Nanobody variants against a bacterial nucleotidyltransferase

The target is a bacterial nucleotidyltransferase: MSIDISNLKSALDTLKSSIKTLNANRTCNFADMLEDSCIKRFEYTLEIARKLMKKVLKKVYGITEEELTVNNTFRFMQGYNFITNWENWKEYNEKRNNTAHEYDLIKSRKLIDLIPQFIEDTDFLIEKLEEKLPKND

The starting nanobody, numbered sequentially rather than by an antibody scheme, is: EVQLVESGGGVVQPGRSLRLSCAASGFTLSSYSMHWVRQAPGKGLEWIGNINKDGKIAYNPSLKSLVTISRDDSTNTLYLQMNSLRAEDTAIYYCARLGTKYNPEDYWGKGTLVTVSS

Predicted structure:
């Protein structure tokens, strides 16, 4: 069974570019647009990562869909050594879920503050996926 | 009251086999997915495998040739057979019933220590 991680890698690269651009332009009059871009790309990257985690757990490790609650998905991924801190991933998901009020400046800034760690954690995930998953060719 | 009690741990020589038991009370094992998990000293949790409620078993691929999970419904007991034990198999071994969308509570045993040492 082949598991394609290319969409996650692309999404993460796009997020890295956005955070770099934001950091270089914090004082510009369009900084709020750059923040919105970072938030959107974080949300998209997280969604791709979560879907990929569930696919791996179902296809490789036989975990049932019933068991794949959000927290269990992260717990299993840590238990199989694909991530190191499932509580970080729980926090990323909670911050994403609390974005129903995306114009809330405090919530937006707290979410942006998490992005550097999220990038680091997602790089680790990609490394472990490439290392541990069999290539089906 | 849901309880899970692991037993069968101890000191064992490399290359030997060991069978762990998990006695369940307060629920019927065959109605839930059940998991074996271990934690080596100073390390995180590592999933060994699971048996789901329809009896299908899946293993961590890195351990698949070394372990066998089984269930005895008449005694409500889950088993983990471990073969060709190595020093890196030293860990606390747990059985668990994890929360689901329908039953959110987690239940873990206290664990049983397996030490593989000459």
């Amino acid at each position: 069974m082949s598991i394609d991680i290319s969409n996650l890698k692309s999404a993460l690269d796009t997020l890295k570019s956005s955070i770099k651009t934001l950091n270089a332009n914090r004082t510009c009059n369009f900084a709020d647009m750059l923040e919105d871009s970072c938030i959107k790309r974080f949300e998209y990257t997280l969604e791709i990562a979560r879907k990929l985690m569930k696919k791996v757990l179902k296809k490789v490790y036989g975990i049932t869909e019933e068991e794949l609650t959000v927290n269990n998905t992260f717990r299993f991924m840590q238990g199989y050594n694909f991530i190191t801190n499932w509580e970080n991933w729980k926090e990323y998901n909670e911050k994403r879920n609390n974005t129903a009020h995306e114009y809330d400046l405090i919530k937006s800034r707290k979410l942006i503050d998490l992005i550097p760690q999220f990038i680091e954690d997602t790089d680790f995930l990609i490394e472990k996926l490439e290392e541990k998953l069999p290539k089906n060719d | 009251e849901v309880q899970l009690v692991e037993s069968g741990g101890g000191v064992v020589q490399p290359g030997r086999s060991l069978r762990l038991s998990c006695a369940a009370s307060g629920f019927t094992l065959s109605s839930y997915s059940m998991h074996w998990v271990r934690q080596a000293p100073g390390k995180g949790l590592e999933w060994i495998g699971n048996i789901n409620k329809d009896g299908k078993i899946a293993y961590n691929p890195s351990l698949k040739s070394l372990v066998t999970i089984s269930r005895d419904d008449s005694t409500n007991t889950l088993y983990l057979q471990m073969n060709s034990l190595r020093a890196e198999d030293t860990a606390i071994y747990y059985c668990a019933r994890l929360g689901t969308k329908y039953n959110p509570e987690d239940y873990w045993g206290k664990g049983t220590l397996v030490t593989v040492s000459s």

All structures and effects on binding described here are computed, and none comes from an experiment.

The first mutant, H35W, is predicted to be almost indistinguishable from the parent sequence. The binder's His35, in CDR1, hydrogen-bonds to target Glu67 and rests against Phe76. Tryptophan keeps the Phe76 contact and reaches target Tyr80, but gives up the hydrogen bond. The pose shifts: binder Ser33 now bonds to Glu67, and binder Asn50 and Ala58 engage Tyr80, while framework Trp47 loses its backbone bond to target Gly79 and its packing against Phe76 and Tyr80. Gains and losses appear to cancel, and His35 stays.

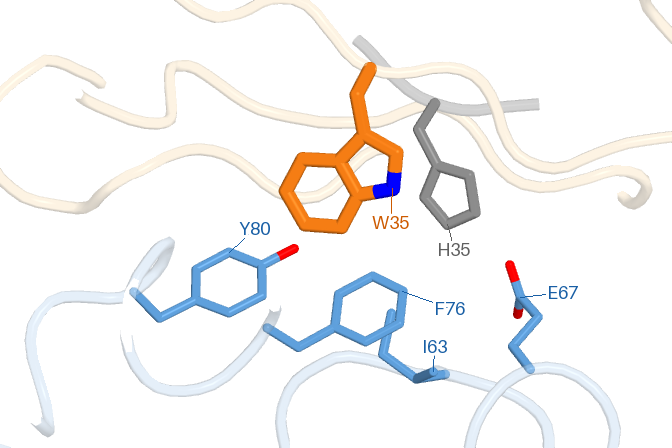
H35W, with the old side chain in gray, the new one in orange, and target Ile63, Glu67, Phe76 and Tyr80 in blue. Each close-up shows one of several predicted models, with close polar atoms joined by dashes; the discussion ignores those that don't recur across predictions.

Set against the parent sequence, the H35R mutant is predicted to bind more weakly. Arginine could in principle pair with target Glu67, but the mutant has no reliable modelled placement on the target. A long, charged chain may be a poor substitute for a ring beside target Phe76.

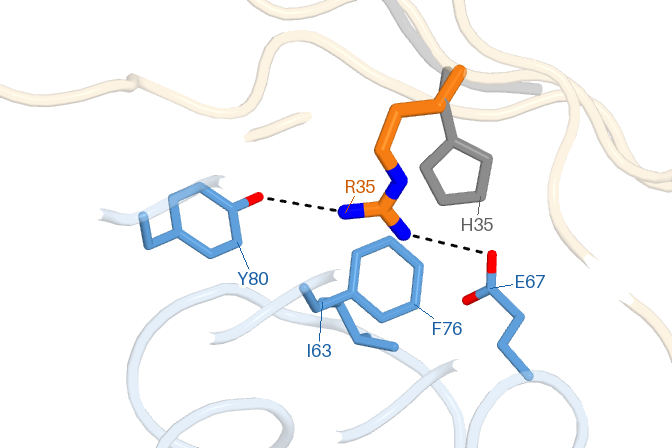
H35R beside target Ile63, Glu67, Phe76 and Tyr80.

The computed effect of K56N with L98F is detrimental. In the parent sequence, Lys56 of CDR2 has no consistent partner, while Leu98 of CDR3 lies against target Phe76. Crowding by the larger phenylalanine is plausible, but the new contacts are uncertain and neither mutation is tested alone.

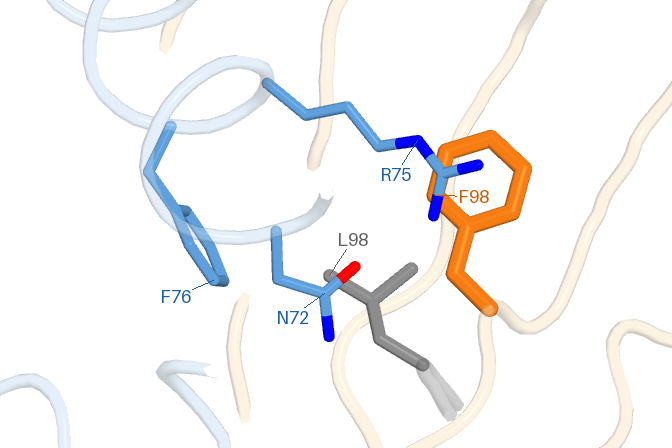
L98F near target Asn72, Arg75 and Phe76.

The modelled interaction between the target and the K101S mutant is essentially unaffected. Lys101, in CDR3, forms a salt bridge with target Glu65. Serine loses this, but its backbone hydrogen-bonds to the backbone of target Glu66, which may compensate. The charge pair therefore looks replaceable, though the parent sequence keeps its lysine.

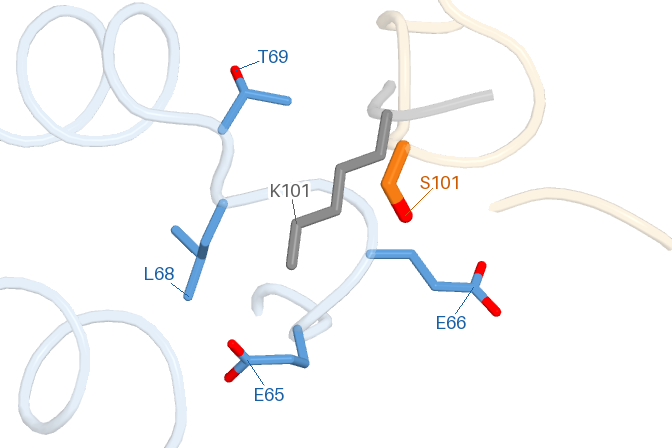
K101S with target Glu65, Glu66, Leu68 and Thr69.

D106S is flagged as looser in predicted binding than the parent sequence. Asp106, in CDR3, makes a salt bridge with target Arg75. Serine is short and neutral, so the missing charge is the likely cause, although the mutant's geometry is too uncertain to confirm it.

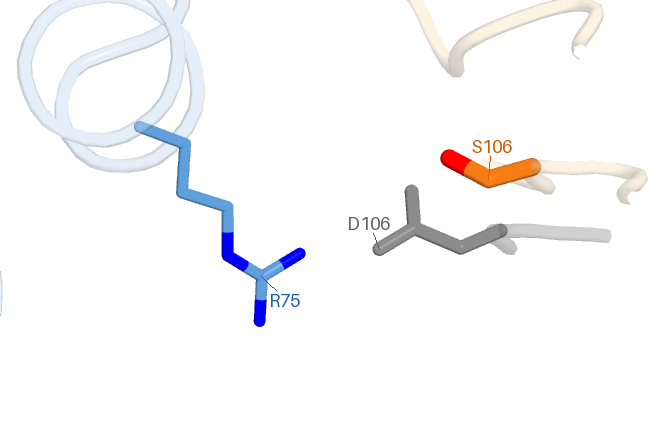
D106S and target Arg75.

Compared with the parent sequence, the H35N mutant is expected to bind more weakly. Asparagine can form hydrogen bonds as histidine does, but has no ring to lay against target Phe76. Its contacts are unresolved, yet the tolerance of tryptophan and the losses with arginine and asparagine suggest that this position prefers an aromatic side chain.

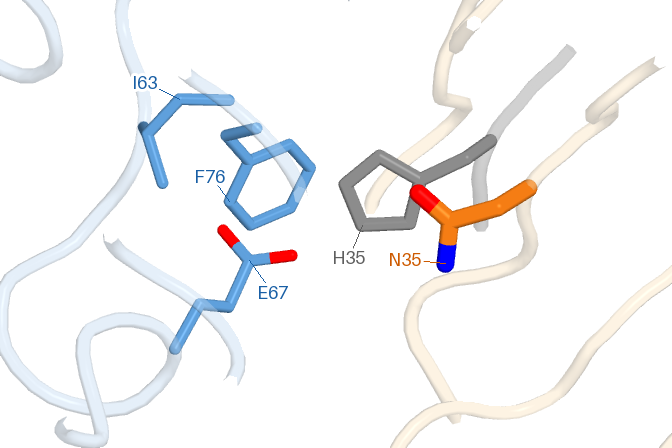
H35N alongside target Ile63, Glu67 and Phe76.

Together, S33D and Y102H have an unfavorable effect on predicted binding. Ser33, in CDR1, only grazes target Thr64 and Glu67, and Tyr102, in CDR3, leans on target Glu66. No dependable pose emerges for the mutant. Aspartate might be repelled by this acidic stretch, and histidine might cover less of Glu66, but the two effects cannot be separated.

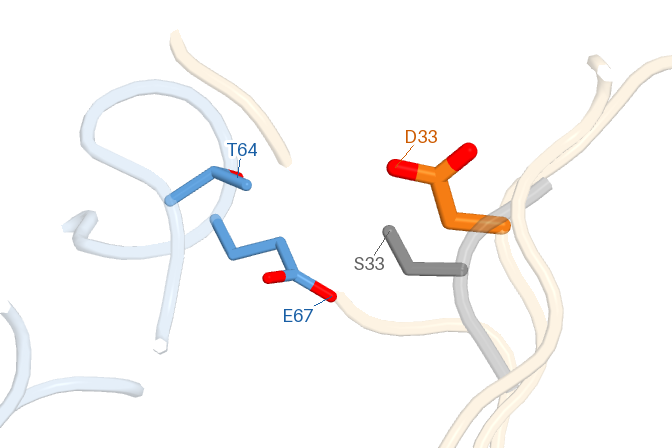
S33D near target Thr64 and Glu67.

The predicted interaction between the target and the K101V mutant suffers. Valine cannot keep the salt bridge to target Glu65, and where it settles is unclear. Since serine gives up the same bridge at no evident cost, lost charge is an incomplete explanation. A branched, nonpolar side chain may sit badly beside the target's glutamates.

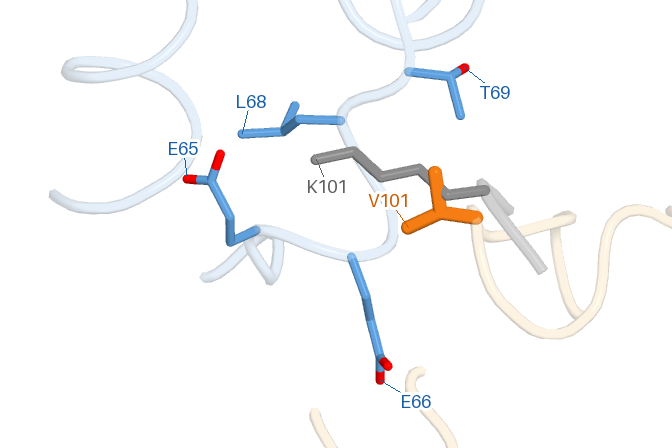
K101V beside target Glu65, Glu66, Leu68 and Thr69.

K101L comes out looser than the parent sequence in the predictions. Leucine also removes the pairing with target Glu65 and leaves the binding mode in doubt. It branches farther from the backbone than valine, so their shared hydrophobicity is the likelier problem at a position that accepts polar lysine and serine.

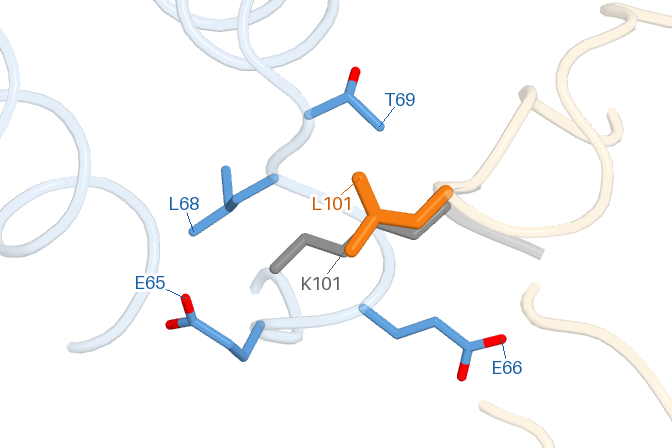
K101L near target Glu65, Glu66, Leu68 and Thr69.

Relative to the parent sequence, the mutant carrying S33F and D106Y is computed to bind more weakly. Phenylalanine puts a large nonpolar ring where serine just brushes target Thr64 and Glu67, and tyrosine removes the charge that pairs with target Arg75. The mutant cannot be placed with any certainty. Judging by D106S, the lost salt bridge could be enough, so the cost of the phenylalanine itself is unknown.

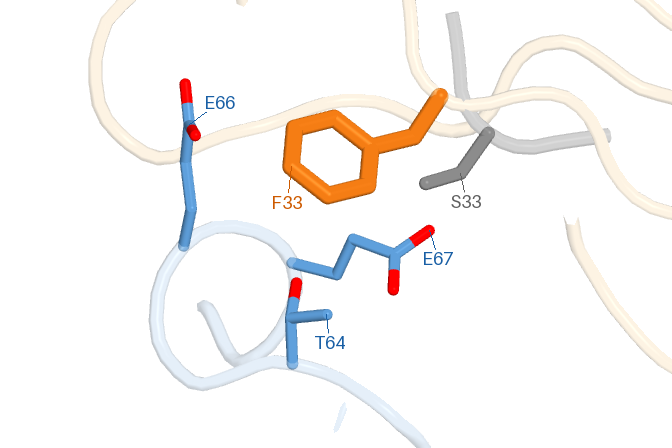
S33F with target Thr64, Glu66 and Glu67.

The effect of T100Q on modelled binding is detrimental. Thr100, in CDR3, nestles against target Glu66 and Glu67. Glutamine is longer and more flexible and may not fit the same space, though there is no trustworthy mutant structure to check this against.

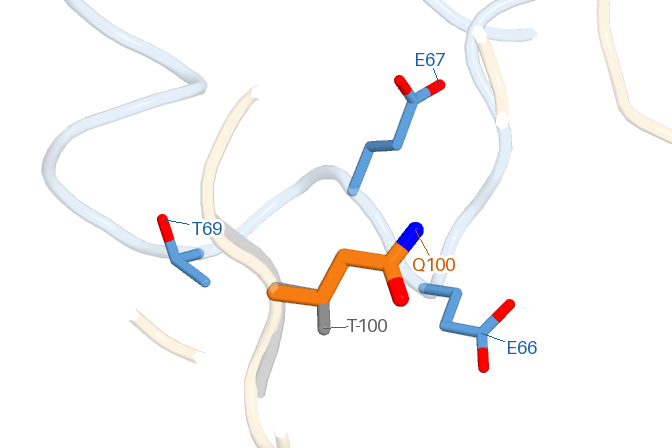
T100Q beside target Glu66, Glu67 and Thr69.

The interaction between the target and the N50E mutant is expected to suffer. Asn50, in CDR2, hydrogen-bonds to the backbone of target Tyr61. Glutamate lacks the amide's hydrogen-bond donor and would bring a negative charge near target Glu67. Either could matter, but the new contacts remain undetermined.

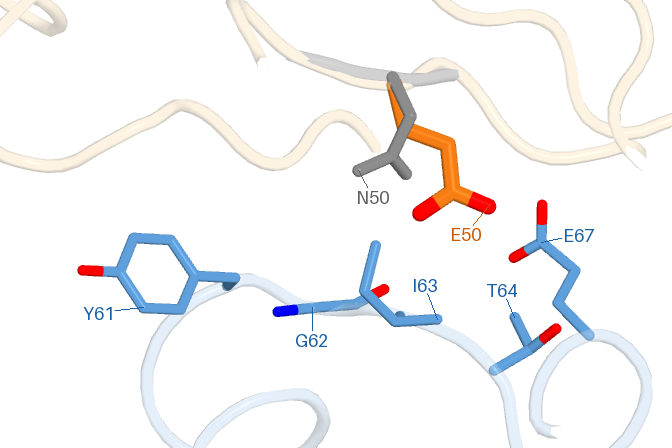
N50E laid onto the pose of the parent sequence, with target Tyr61, Gly62, Ile63, Thr64 and Glu67.

N50Y is flagged as looser than the parent sequence in computed binding. Tyrosine replaces the small amide bonded to target Tyr61 with a bulky ring, and no convincing pose results. As both a charged and a neutral replacement lose ground, and both are larger than asparagine, the space beside this target backbone may suit only a short side chain.

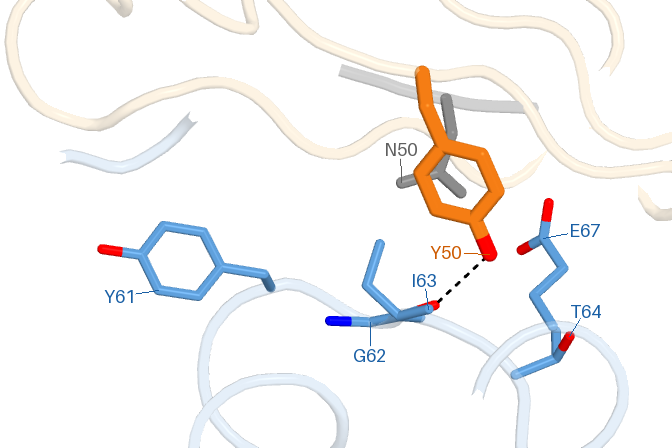
N50Y near target Tyr61, Gly62, Ile63, Thr64 and Glu67.

Against the parent sequence, the D106E mutant is predicted to bind far more tightly. Aspartate and glutamate both form the salt bridge with target Arg75, and the only other difference is that binder Tyr102 stops packing against target Glu66. The contacts thus do not explain so large a gain. The extra methylene may let the carboxylate meet the arginine with less strain. D106E is carried forward into the parent sequence.

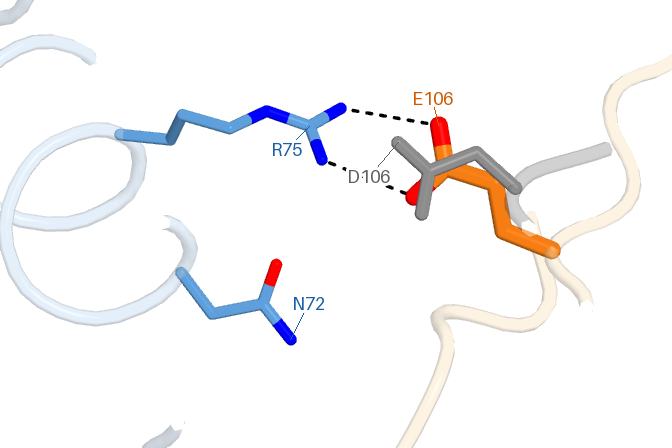
D106E with target Asn72 and Arg75.

The combined effect of N52S and Y59W on predicted binding is about neutral. Both lie in CDR2. Asn52 hydrogen-bonds to the backbone of target Gly62, whereas serine finds no lasting partner, and binder position 59 only skims target Tyr61 with either ring. The Asn52 bond may be dispensable, unless the tryptophan offsets its loss. Neither mutation is kept.

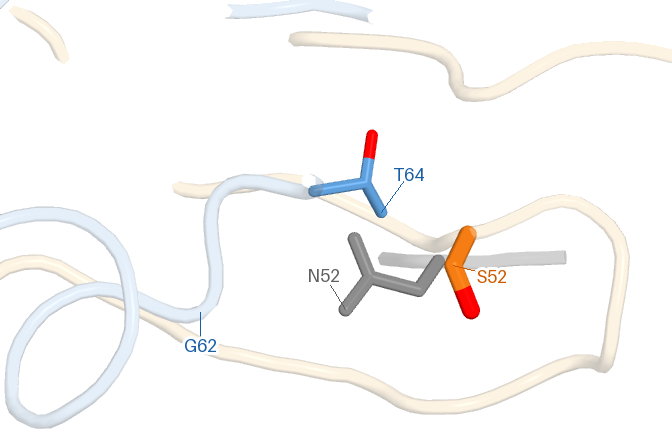
N52S beside target Gly62 and Thr64.

With S33G and L98I, the modelled interaction with the target benefits. Gly33 retains only a glancing contact with target Glu67, and Ile98 lies against target Phe76 as leucine does. Elsewhere, binder Glu46 gains a hydrogen bond to target Asn81. Removing one side chain and reshaping another may let the nanobody seat better, but neither mutation can be credited alone. Both join the parent sequence.

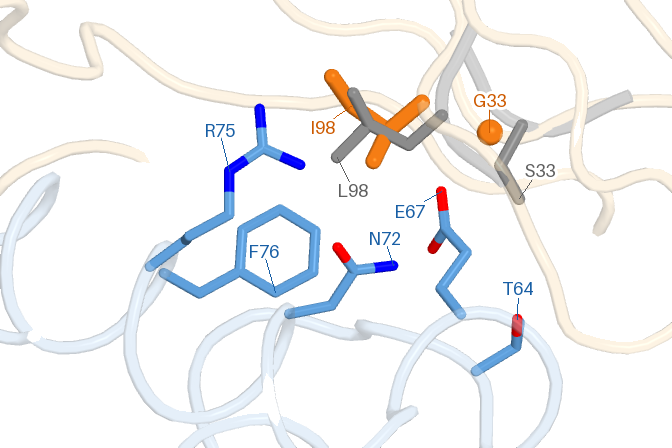
L98I and S33G with target Thr64, Glu67, Asn72, Arg75 and Phe76.

A58Y comes out tighter than the parent sequence in the predictions. Ala58, in CDR2, offers only a methyl group to target Tyr61. Tyrosine keeps that contact and extends to target Gly62, while binder Lys101 picks up packing against target Thr69. The broad ring probably covers more surface where the target's helix gives way to a loop. A58Y is carried forward.

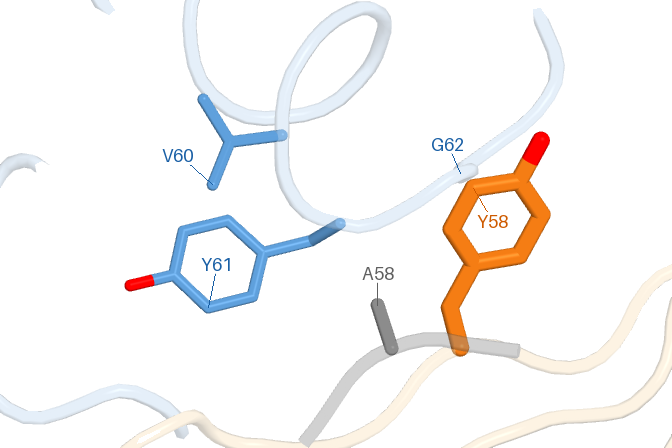
A58Y alongside target Val60, Tyr61 and Gly62.

Compared with the parent sequence, the mutant combining H35N and I98W is expected to bind far more weakly. Asn35 holds neither of histidine's contacts with target Glu67 and Phe76, while Trp98 spreads beyond Phe76 to target Asn72 and Arg75. The pose moves. Binder Tyr58 gains a bond to the backbone of target Gly62 and packing against Ile63, and binder Asn60 bonds to target Asn81. However, binder Trp47, Asn50 and Asn52 lose their hydrogen bonds to the target backbone at Gly79, Tyr61 and Gly62, respectively. The new contacts apparently cannot repay these losses. Because H35N is already unfavorable alone, the tryptophan's share is unclear, and neither mutation is kept.

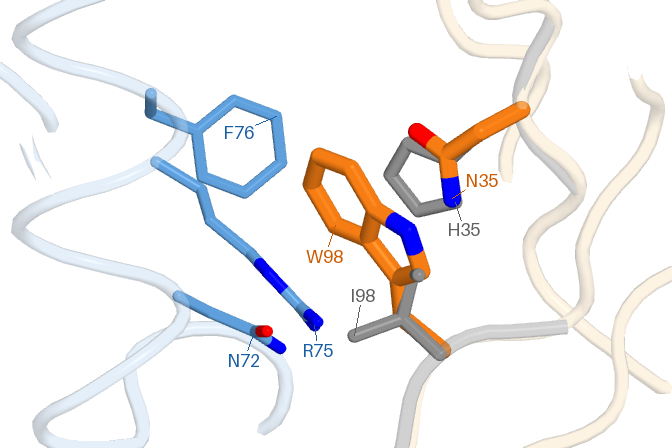
I98W and H35N, with the old binder laid onto the new pose, near target Asn72, Arg75 and Phe76.

The best design overall carries S33G, A58Y, L98I and D106E. It ranks far above the starting nanobody in predicted binding, and its interface is modelled with moderate confidence. Its sequence is: EVQLVESGGGVVQPGRSLRLSCAASGFTLSSYGMHWVRQAPGKGLEWIGNINKDGKIYYNPSLKSLVTISRDDSTNTLYLQMNSLRAEDTAIYYCARIGTKYNPEEYWGKGTLVTVSS

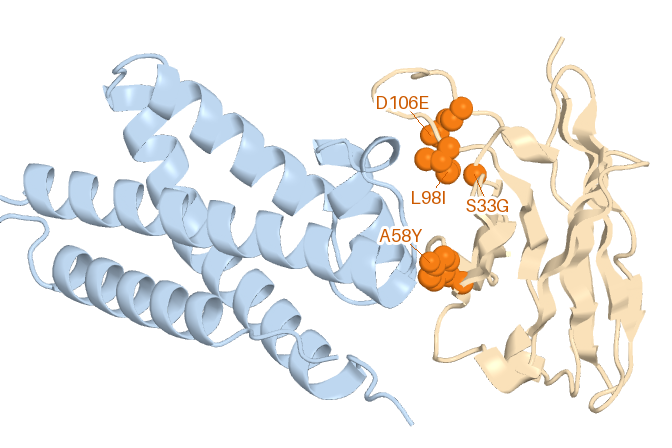
The whole final complex, with the target in pale blue, the binder in pale orange, and side chains that differ from the start as orange spheres.

Against this target, the predictions favor an acidic side chain at binder position 106 facing target Arg75, with glutamate far ahead of aspartate. Around target Phe76, they favor a ring at binder position 35 and a medium-sized aliphatic residue at 98, where isoleucine paired with glycine at 33 does best. Framework Trp47 completes this patch, covering target Phe76, Gly79 and Tyr80. At target Tyr61 and Gly62, the preferred binder residues are tyrosine at 58 for packing and a compact asparagine at 50 for bonding to the backbone. The target's acidic run from Glu65 to Glu67 is met by salt bridges from binder Lys53 and Lys101, packing from Thr100 and Tyr102, and the hydrogen bond from His35. Position 101 appears to need polarity more than charge.

The predictions disfavor removing the charge at binder position 106, arginine or asparagine at 35, longer side chains at 50 or 100, and aliphatic ones at 101. Large aromatics at 98, aspartate or phenylalanine at 33, and histidine at 102 are also suspect, although each is seen only alongside another mutation.